The target was a DUF4168 domain-containing protein from Chlamydiia.

Target sequence: MSDVGGVGGSQPEYSPEEIRGYKKDYEKGFDLFQRAFHAYNQPKVEEHKKEQLKKVMHEALNIMNETASIALKKDKLADEERLSNDYAAFVQNPTEENQKKVQSDLESLK

Starting nanobody, numbered sequentially along the chain: QVQLQESGGGLVQAGGSLRLSCAVSGITNNFYAVYWYRQAPGKQRELVAIIYSSGFIRYADSAKGRFTISRDNTKNTVYLQMDNLKPEDTAVYYCNARRRGQEYWGQGTQVTVSS

Folding the sequences together gives this model.
């Protein structure tokens, strides 16, 4: 059984206007995430500011995740999923290696 | 098994109001967006409103100023309050829940606005 719609629902074709709107929402989330990630990783950032920035990144990523299947081409969906996973790993263990993975994912999504 | 159930549709006079509900079951958290769409007979489906898990809201132009989307996470339910209804609002209204890599649709609820 598909995860789409339950009984009676079908996957509708999205109009160009709908797609443009979702792309704009996705792009807003991406820009916000990227800016917050950059700020989070600056030297001498206070811990309370880091917590604030993590909240911003989490909310931005949620918008991206919730629009990606409409906003992105199929070949970018795997990259967006990888960003989500690498971000979770970075938050749990913010090593230089995990930071570089998130940065690489962001570059692949530009 | 994720299920979406719309309710609250019906027949209403022009200028009246309705509140639609989209009850979401089978998701154990609140990390999903809910979209309201509508489809009138012979027309393409169109977006009405979105509420993202972050709380960010977007309305279609046809809904601005008349419709309000809101979310009650304790009930896993999203509402669409529709005020000052017009005959052109007559349609089947669908909710759609979306999260990473997944989307789910309800079966729709009929809204009929008589003049």
């Amino acid at each position: 059984m598909s995860d789409v719609g339950g009984v009676g629902g079908s996957q509708p074709e999205y109009s160009p206007e709908e797609i443009r709107g979702y792309k704009k929402d996705y792009e807003k989330g991406f820009d916000l995430f990227q800016r917050a990630f950059h700020a989070y990783n600056q030297p001498k950032v206070e811990e309370h500011k880091k917590e604030q920035l993590k909240k911003v990144m989490h909310e931005a990523l949620n918008i991206m995740n919730e629009t990606a299947s409409i906003a992105l081409k199929k070949d970018k969906l795997a990259d967006e999923e990888r960003l989500s996973n690498d971000y979770a790993a970075f938050v749990q263990n913010p090593t230089e290696e995990n930071q570089k993975k998130v940065q690489s994912d962001l570059e692949s999504l530009k | 098994q994720v299920q979406l159930q719309e309710s609250g549709g019906g027949l209403v006079q022009a200028g009246g109001s309705l509140r639609l509900s989209c009850a979401v079951s089978g998701i154990t958290n609140n990390f999903y967006a809910v979209y309201w769409y509508r489809q009138a007979p012979g027309k393409q489906r169109e977006l009405v409103a979105i509420i993202y898990s972050s709380g960010f809201i977007r309305y279609a132009d046809s809904a601005k100023g008349r419709f309000t989307i809101s979310r009650d996470n304790t009930k896993n339910t999203v509402y669409l309050q529709m005020d000052n209804l017009k005959p052109e609002d007559t349609a089947v209204y669908y909710c759609n829940a979306r999260r990473r890599g997944q989307e789910y649709w309800g079966q729709g609820t009929q809204v009929t606005v008589s003049s």

All structures and binding effects described here were computed, and none was measured.

## Round 1: Phe56 and Arg58

The binder received leucine in place of Phe56 and asparagine in place of Arg58, both in CDR2. Phe56 had only brushed target Asp25, Lys28 and Ile63, while Arg58 lay against target Gly21 and formed a salt bridge with Asp25.

Once both changes were made, the predicted grip was looser than that of the parent, here the starting design. No reliable pose emerged. Losing the salt bridge was a plausible cause, though neither change was tested alone.

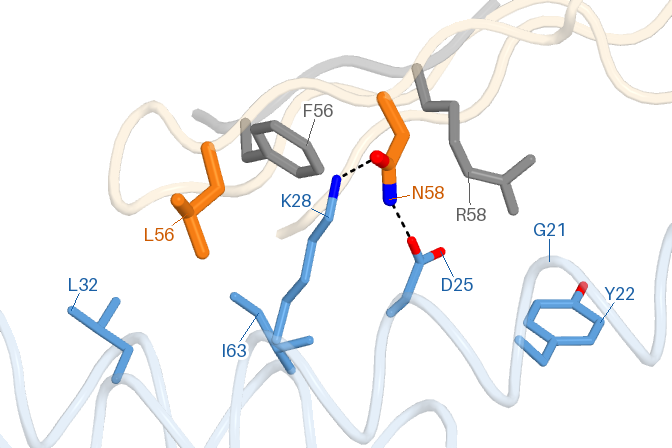
Leucine in place of Phe56 and asparagine in place of Arg58, with old side chains gray, new ones orange, and target residues including Asp25, Lys28 and Ile63 blue. In every panel, a dashed line is a polar contact in that particular model; a bond that most other predictions lack is treated as absent in the text.

## Round 2: Arg58 and Arg100

Asparagine in place of Arg58 returned, now with aspartate in place of Arg100. That CDR3 arginine had touched target Asn65 and Ser84 and hydrogen-bonded to Asn85.

Versus the parent, the pair was predicted to bind worse, and its placement was uncertain. Making the binder more negative probably suited this acidic surface poorly.

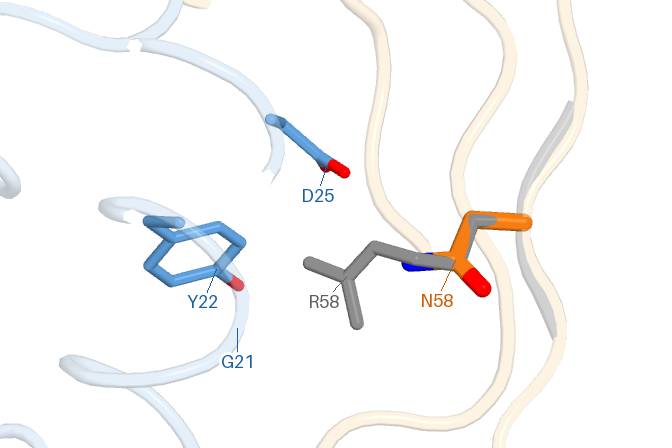
Asparagine in place of Arg58, overlaid on the parent's pose beside target Gly21, Tyr22 and Asp25.

## Round 3: Tyr52

Glutamate went in place of Tyr52 in CDR2. The tyrosine had hydrogen-bonded to target Asp25 and rested against Ile63, Glu66 and Thr67.

Predicted binding moved downward, with no dependable pose to inspect. The likely trouble was the loss of ring packing, along with a negative charge placed between target Asp25 and Glu66.

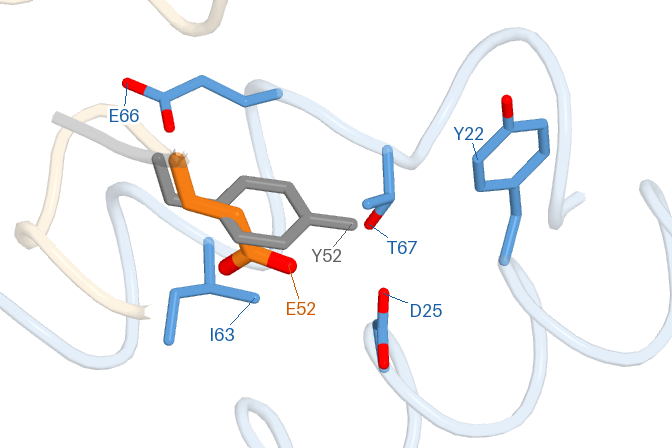
Glutamate in place of Tyr52, overlaid on the parent's pose among target Asp25, Ile63, Glu66 and Thr67.

## Round 4: Arg99

CDR3 took glutamine in place of Arg99, which had only grazed target Asn65 and Glu66.

Owing to this change, the modelled complex strengthened, and the variant became the parent. Gln99 kept just a faint contact with target Asn65, so the contacts did not explain the gain.

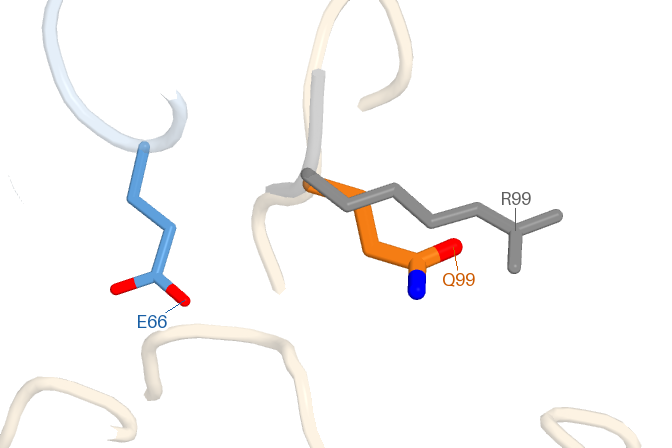
Glutamine in place of Arg99, near target Glu66.

## Round 5: Phe31 and Ser54

This round put asparagine in place of Phe31 in CDR1 and glycine in place of Ser54 in CDR2. Phe31 had leaned on target His58, and Ser54 on target Glu59 and Ile63.

The model said the interface strengthened greatly, and both changes were carried forward. Asn31 lightly touched target Asn62 and Glu66, and Gly54 skimmed target Glu59 and Asn62. Elsewhere, binder Tyr104 gained packing against target Val7, while binder Ile50 left target Tyr22. Smaller residues may have let the loops settle more comfortably, but the credit could not be divided.

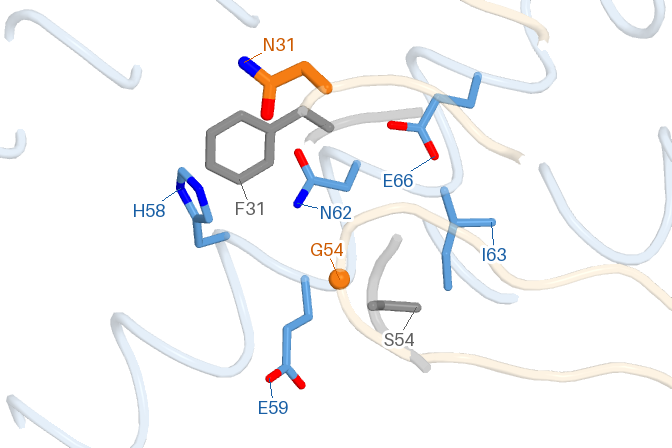
Asparagine in place of Phe31 and glycine in place of Ser54, near target His58, Glu59, Asn62 and Ile63.

## Round 6: Ala33 and Arg58

Arginine in place of Ala33 in CDR1 came with leucine in place of Arg58. Ala33 had sat against target Glu66, and Arg58 still paired with target Asp25.

Under these changes, predicted affinity fell sharply, and the binder could not be placed with confidence. Arginine might have been too bulky at position 33 despite the nearby acid, and leucine could not supply a salt bridge.

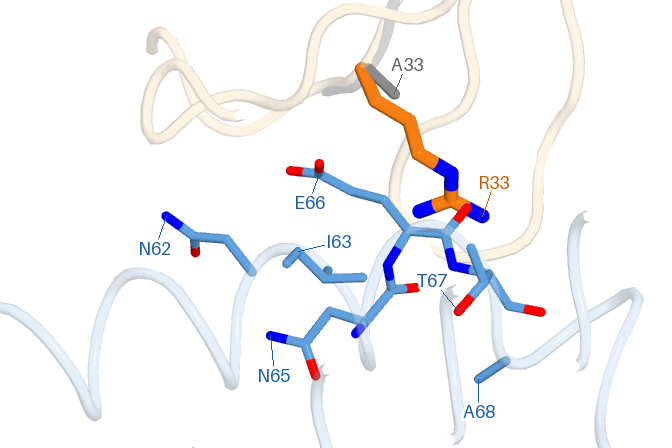
Arginine in place of Ala33, overlaid on the parent's pose near target Asn62, Asn65 and Glu66.

## Round 7: Ser53 and Arg58

CDR2 received asparagine in place of Ser53 and lysine in place of Arg58, the partner of target Asp25. Ser53 had hydrogen-bonded to target Asn62 and Glu66, reaching the latter through its backbone too.

With both in place, the binder was expected to grip far more loosely than the parent, and no trustworthy pose was found. Polarity and charge were preserved, which suggested that exact side-chain geometry mattered at one or both sites.

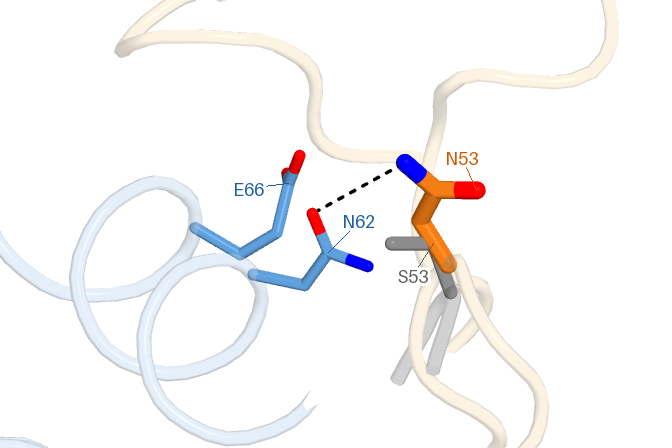
Asparagine in place of Ser53, beside target Asn62 and Glu66.

## Round 8: Ser53 and Arg98

Leucine went in place of Ser53, which bonded to target Asn62 and Glu66, and alanine in place of Arg98 in CDR3. Arg98 had hydrogen-bonded to target Tyr14 and lain against Tyr22, Glu66 and Ile70.

Versus the parent, computed binding was far worse. The pose shifted, with Leu53 contacting target His58, Glu59 and Asn62 and making a backbone hydrogen bond to Asn62. Ala98 scarcely reached target Glu66. Other losses included binder Tyr32's backbone bond to target Glu66 and binder Arg45's salt bridge with target Glu18, so the disruption apparently spread across the interface.

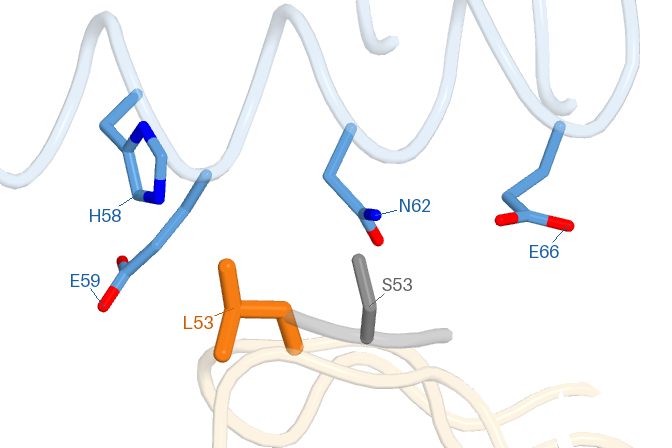
Leucine in place of Ser53, with target His58, Glu59, Asn62 and Glu66.

## Round 9: Phe56 and Glu103

Histidine in place of Phe56 was paired with aspartate in place of Glu103 in CDR3. In this parent, Phe56 rested on target Lys28 and Ile63, while Glu103 touched target Pro12 and hydrogen-bonded to Tyr14.

The predicted direction for binding was steeply downward. His56 kept only target Ile63, and Asp103 hardly reached target Tyr14. Binder Tyr32 and Tyr104 also lost their links to target Glu66 and Val7, respectively. Aspartate was probably too short for the hydrogen bond, though histidine may have contributed.

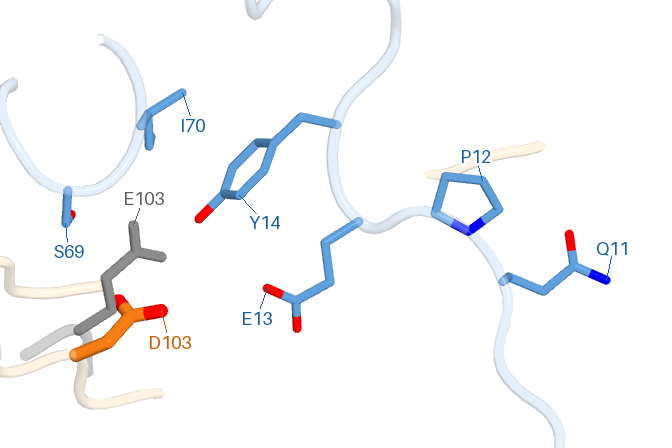
Aspartate in place of Glu103, near target Pro12, Glu13 and Tyr14.

## Round 10: Tyr104

Methionine went in place of Tyr104, the CDR3 residue lying against target Val7.

As a result, the modelled complex weakened. Met104 made only glancing contact with target Gly8 and Gly9, suggesting that a flexible chain was a poor stand-in for the broad ring.

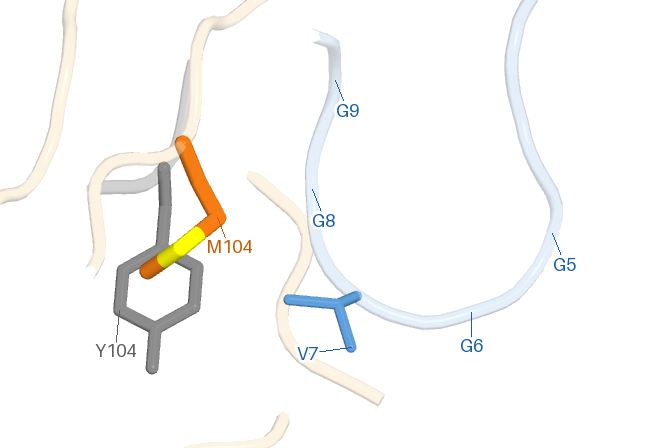
Methionine in place of Tyr104, beside target Val7, Gly8 and Gly9.

## Round 11: Tyr35 and Arg98

The changes were isoleucine in place of Tyr35 in CDR1 and lysine in place of Arg98. Both old residues had hydrogen-bonded to target Tyr14, and Arg98 also touched target Tyr22, Glu66 and Ile70.

According to the model, the interface strengthened, and this became the parent. Ile35 merely brushed target Tyr22. Lys98 retained the bond to target Tyr14 and packed against Tyr14, Tyr22 and Ile70. A slimmer cation with a smaller neighbour may have fitted better between the rings. Binder Tyr104 lost its packing with target Val7, so that contact alone probably did not explain round 10.

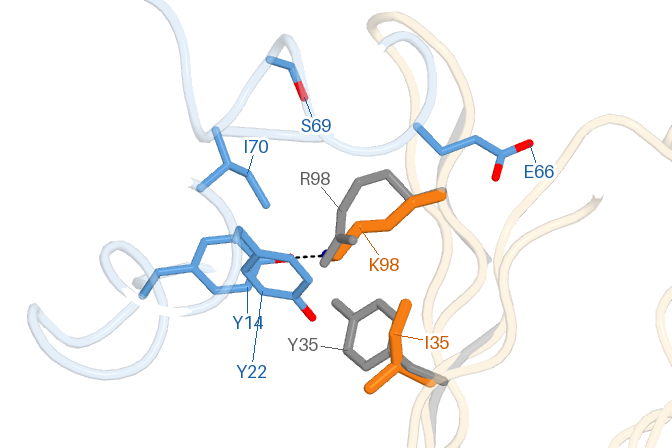
Isoleucine in place of Tyr35 and lysine in place of Arg98, with target Tyr14, Tyr22 and Ile70.

## Round 12: Tyr52

Glutamine was tried in place of Tyr52, which still bonded to target Asp25 and covered Ile63, Glu66 and Thr67.

Under this change, computed affinity dropped a long way. Gln52 contacted only target Ile63. Since a neutral replacement also lost, charge repulsion was unlikely to be the whole story in round 3, and the ring and its hydroxyl seemed to matter themselves.

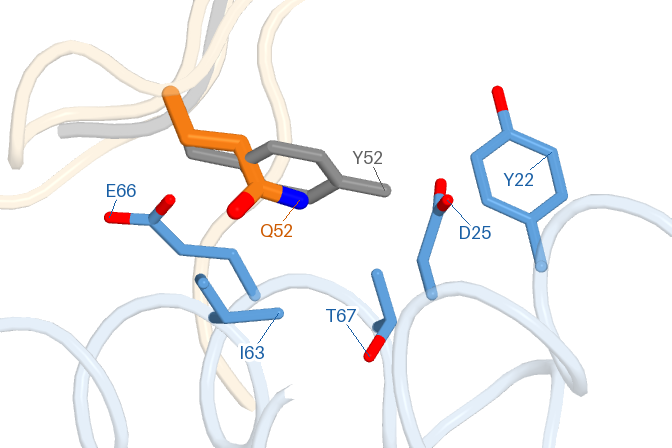
Glutamine in place of Tyr52, among target Asp25, Ile63, Glu66 and Thr67.

## Round 13: Glu103

Leucine went in place of Glu103, which both packed against target Tyr14 and hydrogen-bonded to it.

Once that was done, the predicted grip was much looser than the parent's. Leu103 touched target Gln11 and Pro12 and made a backbone-to-backbone bond with Gly9. Binder Tyr32 lost its bond to target Glu66, binder Arg45 its bond to the target Glu13 backbone, and binder Lys98 its packing against target Tyr14. Leucine's side chain could not hydrogen-bond to that tyrosine, which likely unsettled the wider network.

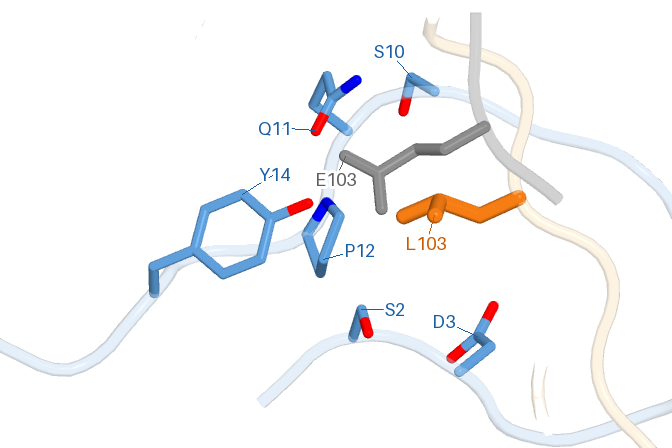
Leucine in place of Glu103, near target Gln11, Pro12 and Tyr14.

## Round 14: Gly54

The binder took phenylalanine in place of Gly54, which had just skimmed target Glu59 and Asn62.

Compared with the parent, it was predicted to bind worse. Phe54 lay against target His58, Glu59 and Asn62, and binder Ile50 regained target Tyr22, but binder Ser53 lost its hydrogen bond to target Asn62. The added bulk apparently cost more in loop fit than it earned in packing.

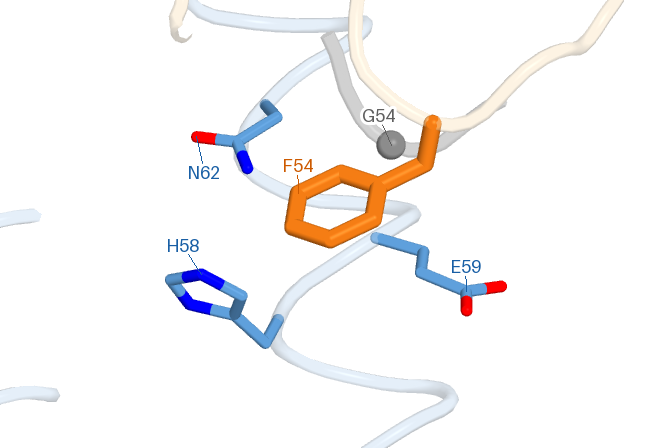
Phenylalanine in place of Gly54, beside target His58, Glu59 and Asn62.

## Round 15: Gly54 and Arg100

Valine in place of Gly54, next to target Glu59 and Asn62, came with alanine in place of Arg100. By now Arg100 hydrogen-bonded to target Asn65 and Ser84, touched Glu81 and formed a salt bridge with Glu80.

Predicted binding headed sharply downward, and the pose moved. Val54 pressed on target Glu59, Asn62 and Ile63, Ala100 kept only target Asn65, and binder Ser53 again lost its bond to target Asn62. Both crowding at 54 and the missing arginine contacts could have contributed.

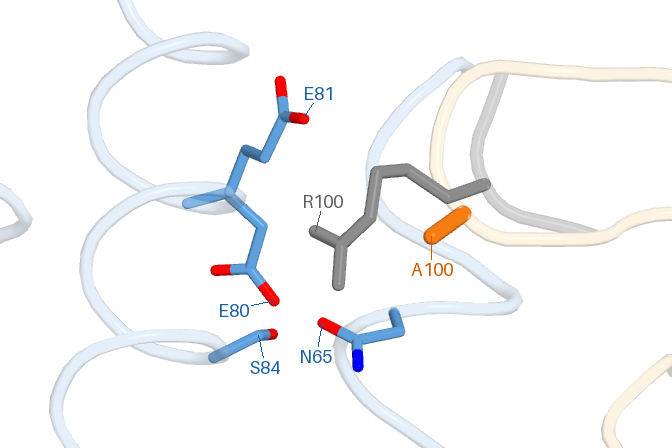
Alanine in place of Arg100, with target Asn65, Glu80, Glu81 and Ser84.

## Round 16: Ile35 and Glu103

Valine went in place of Ile35, which grazed target Tyr22, and glutamine in place of Glu103, a hydrogen-bond partner of target Tyr14.

With these changes, the modelled complex stayed about as strong as before, and the parent was retained. Val35 still grazed target Tyr22, and Gln103 kept the bond to target Tyr14, although binder Lys98 no longer packed against Tyr14. Reach and hydrogen bonding therefore seemed more important than charge at 103.

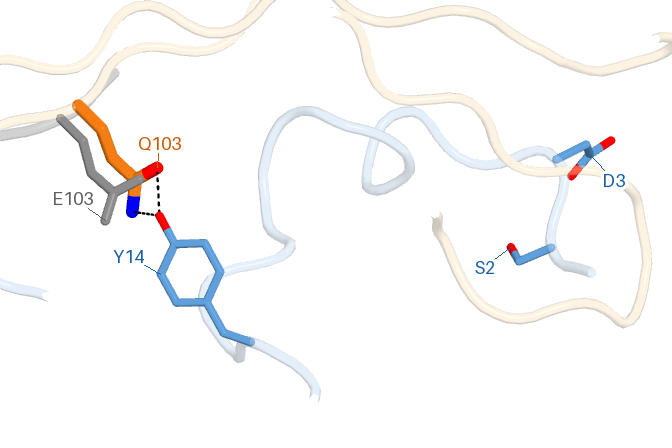
Glutamine in place of Glu103, with target Ser2, Asp3 and Tyr14.

## Round 17: Arg100 and Gly101

CDR3 received tyrosine in place of Arg100 and arginine in place of Gly101. Arg100 had engaged target Asn65, Glu80, Glu81 and Ser84, while Gly101 faintly touched target Ser69.

The model said the interface held about equally well, so the parent stayed. Tyr100 lay against target Asn65, Ala68, Glu80 and Glu81 and hydrogen-bonded to the backbones of Leu77 and Glu81. Arg101 also touched target Leu77. These contacts may have offset the lost salt bridge.

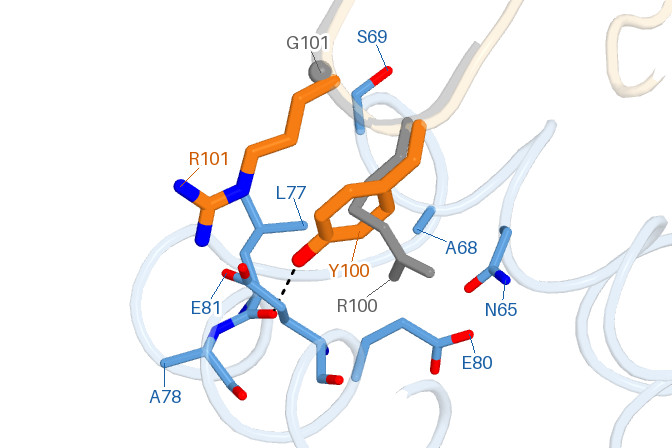
Tyrosine in place of Arg100 and arginine in place of Gly101, near target Asn65, Leu77, Glu80 and Glu81.

## What the predictions favored

The best design came from round 11 and was predicted to bind far better than the start, with a confidently modelled interface. It carried asparagine in place of Phe31, isoleucine in place of Tyr35, glycine in place of Ser54, lysine in place of Arg98 and glutamine in place of Arg99.

Final sequence: QVQLQESGGGLVQAGGSLRLSCAVSGITNNNYAVIWYRQAPGKQRELVAIIYSGGFIRYADSAKGRFTISRDNTKNTVYLQMDNLKPEDTAVYYCNAKQRGQEYWGQGTQVTVSS

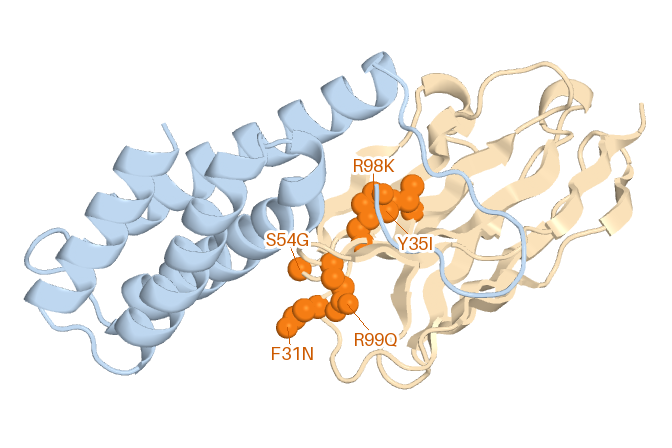
The whole final complex, with the target pale blue, the binder pale orange and side chains that differ from the start as orange spheres.

In CDR2, the predictions favored Tyr52 spanning target Asp25 and the helix bearing Glu66, a small hydrogen-bonding Ser53, glycine at 54, and Arg58 paired with target Asp25. In CDR3, they favored Lys98 against the target's tyrosines, glutamate or glutamine at 103 to reach target Tyr14, a large hydrogen-bonding residue at 100, and tyrosine at 104. Binder Tyr32 and Ala33 also met target Glu66, while framework Tyr37 and Arg45 held target Tyr22 and Glu18, respectively.

Single changes argued against removing the ring at 52 or 104, adding bulk at 54, or putting leucine at 103. Replacing Ser53 or Arg58, enlarging Ala33, and cutting 98 or 100 down to alanine also looked unfavorable, but those were only tried in pairs, so the blame was less certain.